A minibinder against a Stutzerimonas 2OG-Fe dioxygenase family protein

The starting design is a 63-residue minibinder that lays an extended N-terminal segment and two helices against the strands of its target, a 2OG-Fe dioxygenase family protein from Stutzerimonas. All structures and binding effects here are computed, and none has been tested by experiment.

Target sequence: MLHSAPATALCCASFSSLAPYYSWHIEVHQFRINASQLPASPTPEGIHRDGVNFVFMMLVNRVNIVNGETSIYDRDRRPLSSLTLAHELEAAIVNDERVLHGVTPVIQIDPELPAYRDVLVITFSKR

Starting binder: MKFRVIVAILPGIDEEELEDLKDAVDRIAEKYKSAKSPKVEMILSALNALKEFLDKKIEELKQ

Computed backbone of the complex, before any changes:
Amino acid sequence: MLHSAPATALCCASFSSLAPYYSWHIEVHQFRINASQLPASPTPEGIHRDGVNFVFMMLVNRVNIVNGETSIYDRDRRPLSSLTLAHELEAAIVNDERVLHGVTPVIQIDPELPAYRDVLVITFSKR
Amino acid sequence: MKFRVIVAILPGIDEEELEDLKDAVDRIAEKYKSAKSPKVEMILSALNALKEFLDKKIEELKQ
């Protein structure tokens, strides 16, 4: 979801933790998708996997945009669920090994005002 | 700041997998525990919200 080319990464943090039987690699990213001139695709590659075990996604800001629906599919690209994180601090967690996810383009409402979507993404990978 | 996990799409996840994930969340949240910046505080709040969600989910599986 959050590897799209028009996204601007606002922060990155990378951590490793050790569990009794695994090492965890944990990355924290906050992404901004700017829609102020043209519609912006948070996932221009379409539905995808991030290649991790779990992905946590939380809406930080929705400013002057519509759309940005999160779509979840099974591994055969059949739809399972869809949701729009509409209110700030709403979140979803997915098992990246078992589903694919994507986000529809975000579209500016008022052309005179800045338009963007900020999402906090935390990825969890076993090592 | 108040965080919540609204939607979980975790097909076939079992209790052991949830406990492993919770452990990872606990460890990284502990690293952020003494946050002094708004960005770090936001990350910690998100991690704590995720931890609370995982606790609830694990309890649901134990029923």

The binder's extended segment makes a backbone hydrogen bond with target Ala91, while its helices cover a hydrophobic face that includes target Phe54, Phe56, Met58, Ile122 and Phe124. Salt bridges link binder Arg4, Glu17 and Asp20 to target Glu90, Arg98 and Lys126, respectively. Each mutant is made from, and compared with, the best design so far, called the incumbent.

The first mutant changes lysine 2 to arginine, isoleucine 6 to valine and proline 11 to tyrosine. Lys2 grazes target Leu89, Ile6 meets target Glu90 and Ala91, and Pro11 meets target Arg98 and Val99. In this variant, the predicted hold on the target is about unchanged, so the incumbent stays. The binder shifts, and new Tyr11 contacts with target Leu80 and Asn95 may offset the lost bonds to target Arg98.

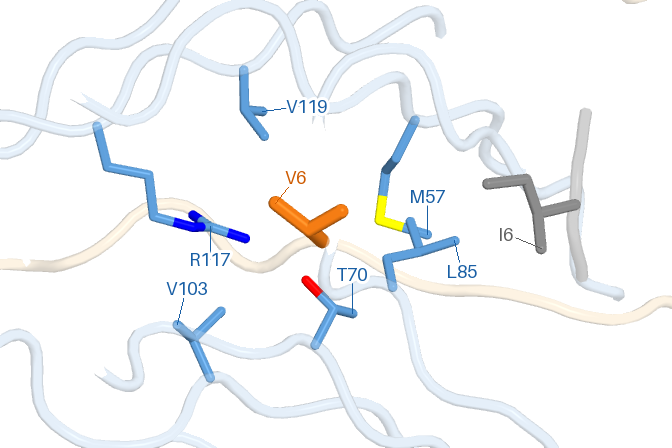
Isoleucine 6 to valine, with the old binder overlaid on the new pose, the old side chain gray, the new one orange and target residues including Met57, Thr70 and Leu85 blue. In every panel, a dashed line is a polar contact in that particular model; only those that persist from model to model count as bonds in the text.

Next comes isoleucine 28 to alanine, at a first-helix position touching target Phe15 and Ile26. This mutant is predicted to outperform the incumbent and replaces it. Ala28 keeps only the contact with target Ile26. Losing a contact does not explain a gain, though a smaller side chain may let the helix settle more comfortably.

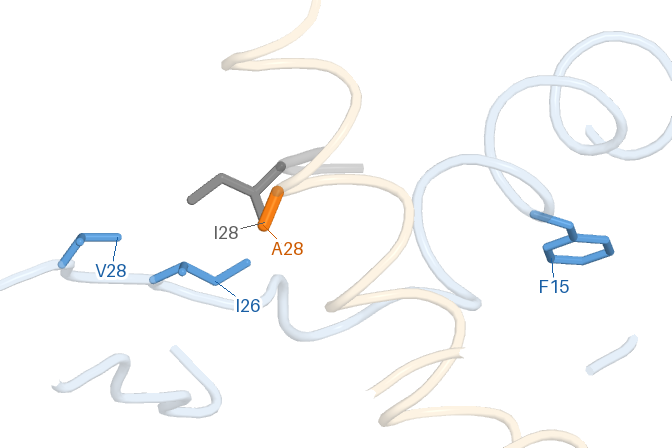
Isoleucine 28 to alanine, with target Phe15, Ile26 and Val28.

Phenylalanine 3 to leucine alters a loop residue resting on target Met58 and Leu89. The mutation should make little difference to binding and is not kept. Leu3 also reaches target Phe56 and Ala91, so touching more residues need not mean a better fit.

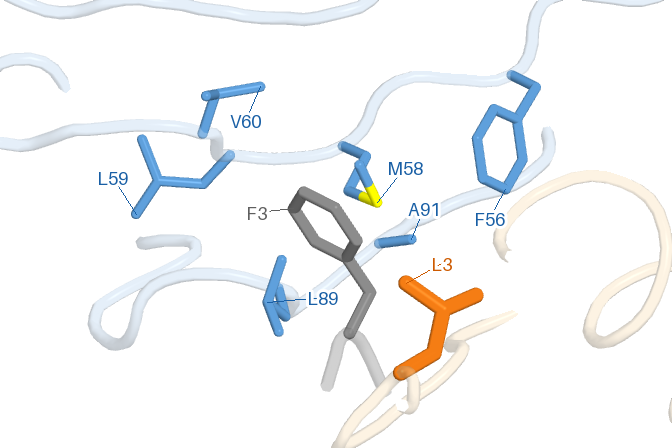
Phenylalanine 3 to leucine, with target Phe56, Met58, Leu89 and Ala91.

Leucine 47 to arginine changes a second-helix residue lying against target Ile122. If it is made, binding is likely to be far poorer, and leucine stays. The mutant cannot be placed reliably on the target, plausibly because burying a charge on this hydrophobic face is costly.

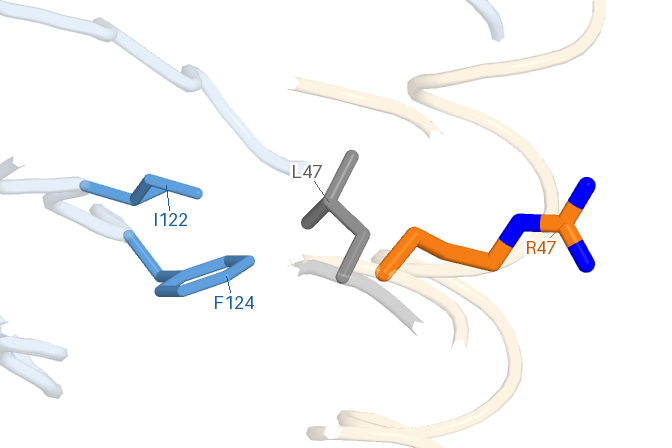
Leucine 47 to arginine, with target Ile122 and Phe124.

Alanine 8 to glutamate falls in the binder's strand, where alanine just brushes target Ile93. In the model it seems to hurt binding, and it is dropped. Glu8 makes the same marginal contact, so the contacts leave the loss unexplained.

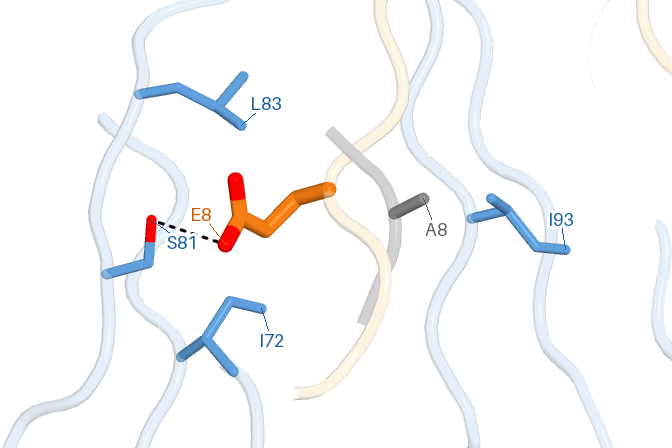
Alanine 8 to glutamate, with target Ile72, Ser81, Leu83 and Ile93.

Now combine methionine 1 to serine, aspartate 20 to phenylalanine and leucine 21 to alanine. Met1 grazes target Leu89, Asp20 hydrogen-bonds to target Tyr22, and Leu21 sits against target Phe54 and Phe124. This variant's predicted hold is much weaker, and it is set aside. Phe20 lies against target Tyr22 and Trp24 without the hydrogen bond, and Ala21 no longer reaches target Phe124. Either loss could matter, but this mutant cannot separate them.

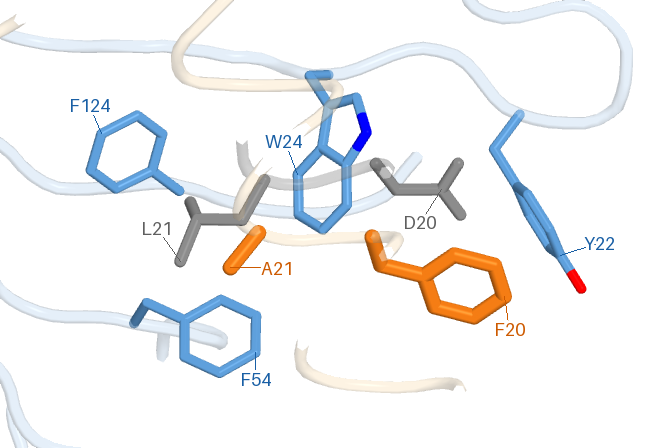
Aspartate 20 to phenylalanine and leucine 21 to alanine, with target Tyr22, Trp24, Phe54 and Phe124.

Valine 7 to glycine changes a strand residue that touches target Leu83 and Ala92 and pairs its backbone with target Ala91 and Ile93. The mutant is predicted to bind better than the incumbent and takes its place. Gly7 retains only the backbone bond to target Ile93. Glycine usually disfavors strands, and the contacts do not account for the gain.

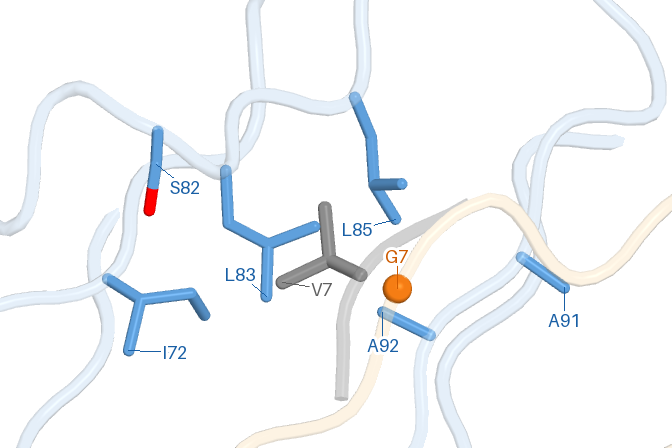
Valine 7 to glycine, with target Leu83, Ala91 and Ala92.

Further along the strand is isoleucine 9 to phenylalanine. Ile9 contacts target Leu83, Val94 and Val99, and pairs with the backbone of target Ile93 and Asn95. Adding this mutation should leave binding about the same, so the incumbent stands. Phe9 loses target Val99 but preserves the pairing and the other contacts, which may be why it is tolerated.

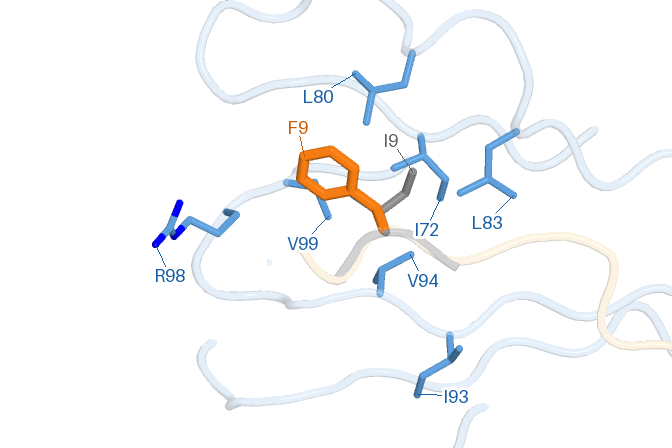
Isoleucine 9 to phenylalanine, with target Leu83, Val94 and Val99.

Consider phenylalanine 3 to tyrosine, alanine 8 to phenylalanine and leucine 50 to tyrosine. Phe3 touches target Met58, Val60 and Leu89, Ala8 skims target Leu83 and Ile93, and Leu50 nestles among target Phe56, Ile93 and Phe124. With these mutations, binding is likely to be far poorer, and none is kept. Tyr3 holds only target Leu89, while Tyr50 brings a hydroxyl among the same hydrophobic neighbors. Both are plausible costs, though neither is isolated.

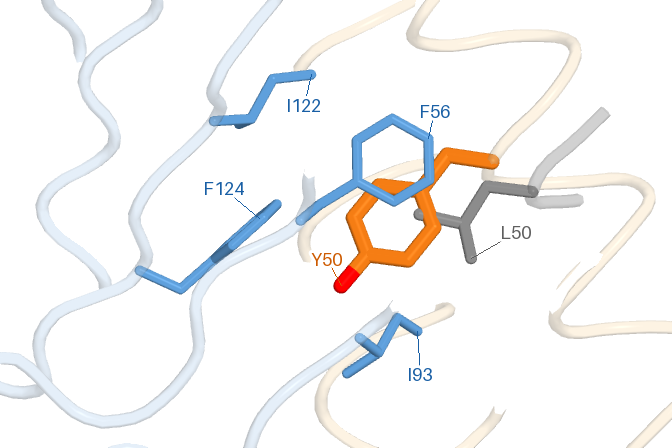
Leucine 50 to tyrosine, with target Phe56, Ile93, Ile122 and Phe124.

Valine 5 to isoleucine enlarges a loop residue touching target Phe56. It seems to hurt predicted binding, so valine remains. Ile5 adds target Ala91, while binder Met42 loses target Leu120. A small rearrangement may be responsible, but the contacts give no clear cause.

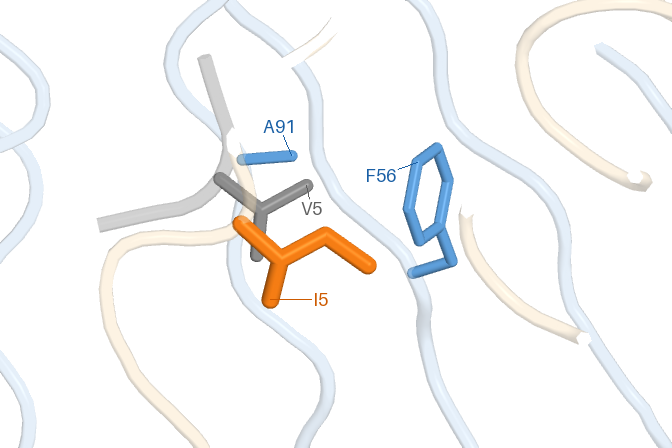
Valine 5 to isoleucine, with target Phe56 and Ala91.

The next mutant joins isoleucine 6 to valine, isoleucine 9 to phenylalanine and isoleucine 13 to threonine. Ile6 lies against target Leu83, Leu85 and Glu90, Ile9 against target Leu83, Val94 and Val99, and Ile13 against target Phe54. It is predicted to outperform the incumbent, and all three mutations carry forward. Val6 touches less of the target, Phe9 reaches target Ile72 and Ser81, and Thr13 keeps its old contact while hydrogen-bonding to target Asn95. The backbones of binder Gly7 and Gly12 gain bonds to target Ala91 and Arg98. Since Phe9 alone is about neutral, the gain may come from threonine's hydroxyl or from the combination.

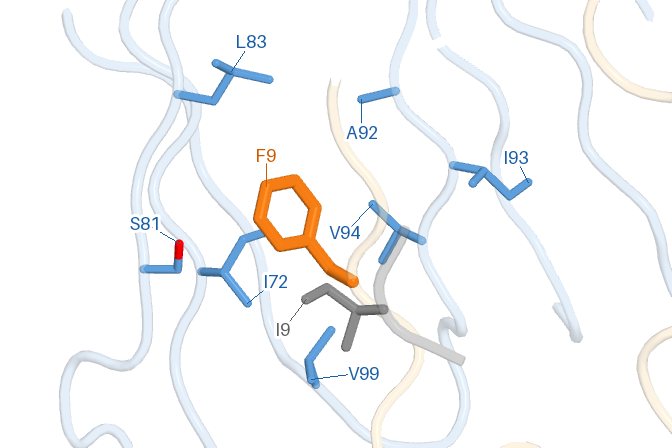
Isoleucine 9 to phenylalanine, with target Ile72, Ser81, Leu83 and Val94.

Take phenylalanine 9 to tyrosine, leucine 10 to tyrosine and leucine 50 to alanine. Phe9 and Leu50 sit as described, and Leu10 touches target Phe54, Ile93, Val94 and Asn95. The variant's modeled hold is weaker, and the incumbent stays. Tyr9 gains a hydrogen bond to target Ser81, but Tyr10 keeps only target Asn95 and Ala50 only target Phe56. Lost hydrophobic contact probably outweighs the new bond.

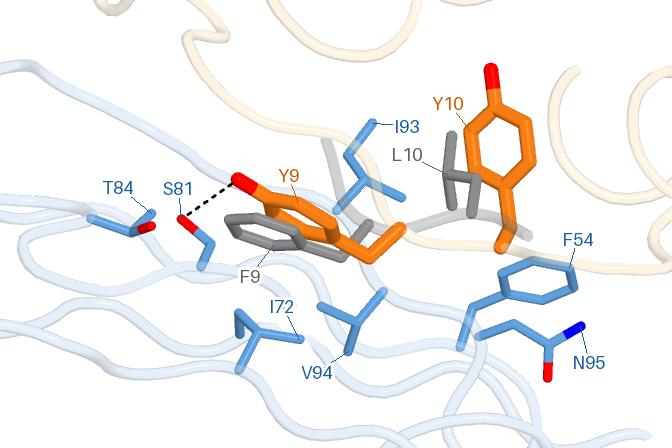
Phenylalanine 9 to tyrosine and leucine 10 to tyrosine, with target Phe54, Ser81, Val94 and Asn95.

Leucine 21 to phenylalanine puts a ring where leucine meets target Phe54, Ile93 and Phe124. This mutant is predicted to underperform the incumbent and is discarded. Phe21 has the same partners, but binder Leu10 loses target Ile93, suggesting that the ring crowds its neighbor.

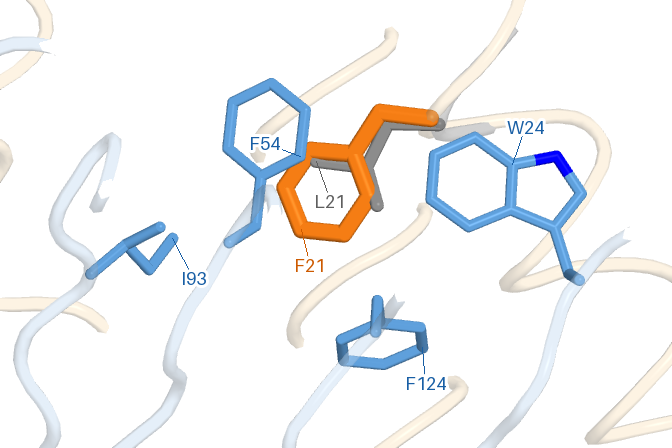
Leucine 21 to phenylalanine, with the old binder overlaid on the new pose beside target Trp24, Phe54, Ile93 and Phe124.

Another mutant carries valine 5 to isoleucine, arginine 27 to methionine and methionine 42 to leucine. Val5 now only skims the target, Arg27 has no lasting contact, and Met42 touches target Met58 and Val60. Together they should leave binding much as it is, and they are not adopted. Met27 gains target Trp24, Leu42 loses target Val60 and Ile5 stays marginal, so gains and losses may cancel.

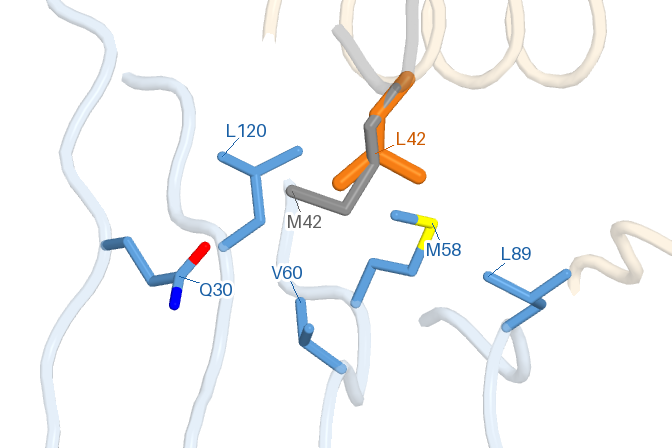
Methionine 42 to leucine, with target Met58, Val60 and Leu120.

Now take phenylalanine 9 to lysine, lysine 39 to arginine and leucine 50 to valine. Phe9 and Leu50 occupy their largely hydrophobic sites, while Lys39 grazes target Gln30. If these are made, binding is likely to be far poorer, so the incumbent remains. Lys9 hydrogen-bonds to target Ser81 but gives up target Leu83 and Val94, Arg39 meets target Cys11, and Val50 keeps only target Phe56. The salt bridges to target Arg98 and Lys126 also vanish, so several losses probably add up.

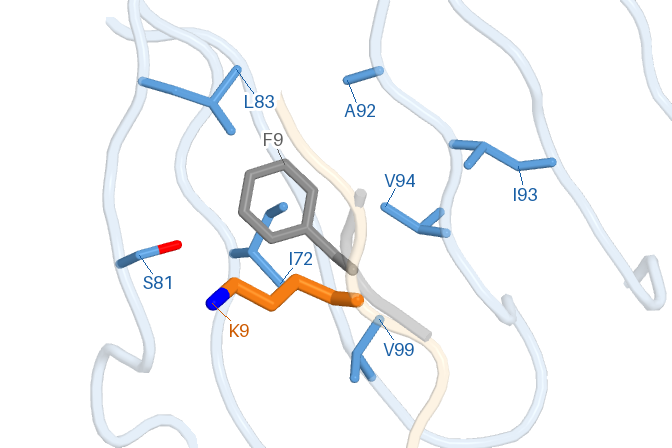
Phenylalanine 9 to lysine, with target Ile72, Ser81, Leu83 and Val94.

Glutamate 17 to aspartate, alanine 46 to glycine and phenylalanine 53 to leucine all shrink side chains. Glu17 pairs with target Arg98 near the like-charged target Glu97, Ala46 touches target Phe56 and Met58, and Phe53 touches target Ile93. The set seems neutral for predicted binding and is not kept. All three new residues make only glancing contact. Relief of charge repulsion might compensate, but that is uncertain.

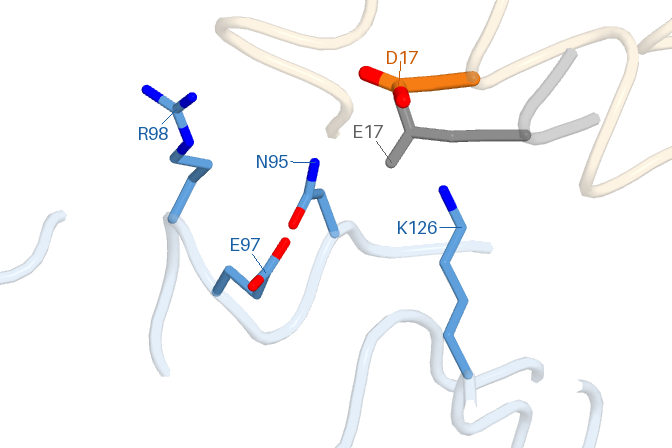
Glutamate 17 to aspartate, with target Asn95, Glu97, Arg98 and Lys126.

Consider aspartate 20 to tyrosine, valine 25 to serine and methionine 42 to phenylalanine. Asp20 pairs with target Lys126, Val25 touches target Phe124, and Met42 lies on target Met58 and Val60. This variant's predicted hold is weaker, and it is dropped. Tyr20 trades the salt bridge for contact with target Tyr22, Ser25 hardly reaches target Phe124, and Phe42 exchanges target Met58 for Leu120. Binder Glu17 also loses its salt bridge, so both charge pairing and hydrophobic fit may suffer.

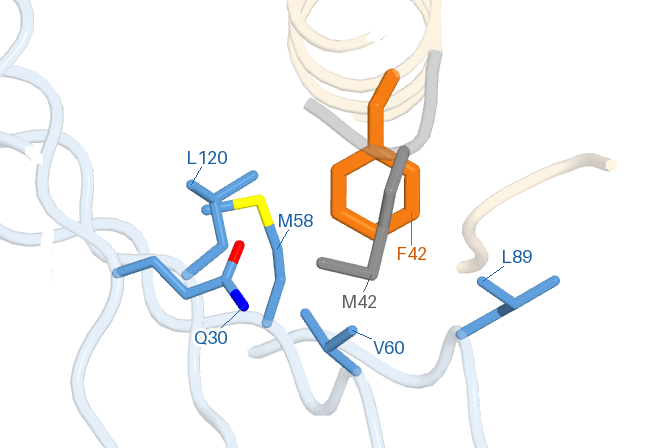
Methionine 42 to phenylalanine, with target Met58, Val60 and Leu120.

The best design overall carries isoleucine 6 to valine, valine 7 to glycine, isoleucine 9 to phenylalanine, isoleucine 13 to threonine and isoleucine 28 to alanine. It is predicted to bind far better than the start, with a confidently modeled interface.

Final binder: MKFRVVGAFLPGTDEEELEDLKDAVDRAAEKYKSAKSPKVEMILSALNALKEFLDKKIEELKQ

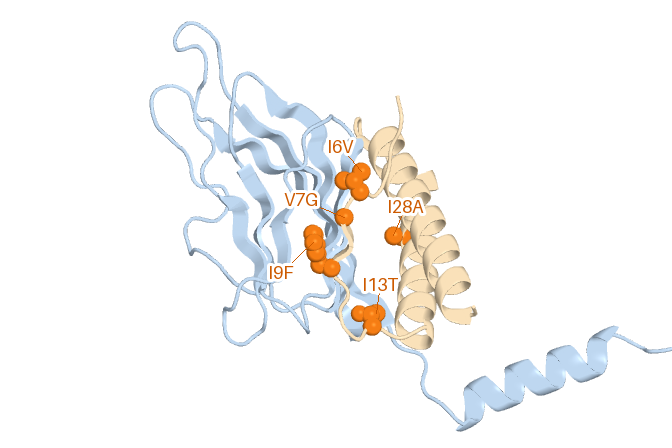
The whole final complex, with the target pale blue, the binder pale orange and side chains that differ from the start as orange spheres.

For this target, the predictions favor a binder that pairs its backbone with the target strand from Leu89 to Asn95, using binder positions 4, 6, 7 and 9. They favor small residues at two places, glycine at 7 and alanine at 28, each supported by a single mutation. Position 9 suits a hydrophobic isoleucine or phenylalanine, and Thr13 is supported only together with Val6 and Phe9.

Over the target's hydrophobic face, the predictions favor leucine at binder positions 10, 21, 47 and 50, although the evidence for 10 and 50 comes from combined mutations. Salt bridges from binder Arg4, Glu17 and Asp20 accompany this core, and that of Glu17 appears dispensable in one combination. The changes to avoid are arginine at 47, glutamate at 8, isoleucine alone at 5, and replacing the core leucines with either aromatic rings or shorter side chains.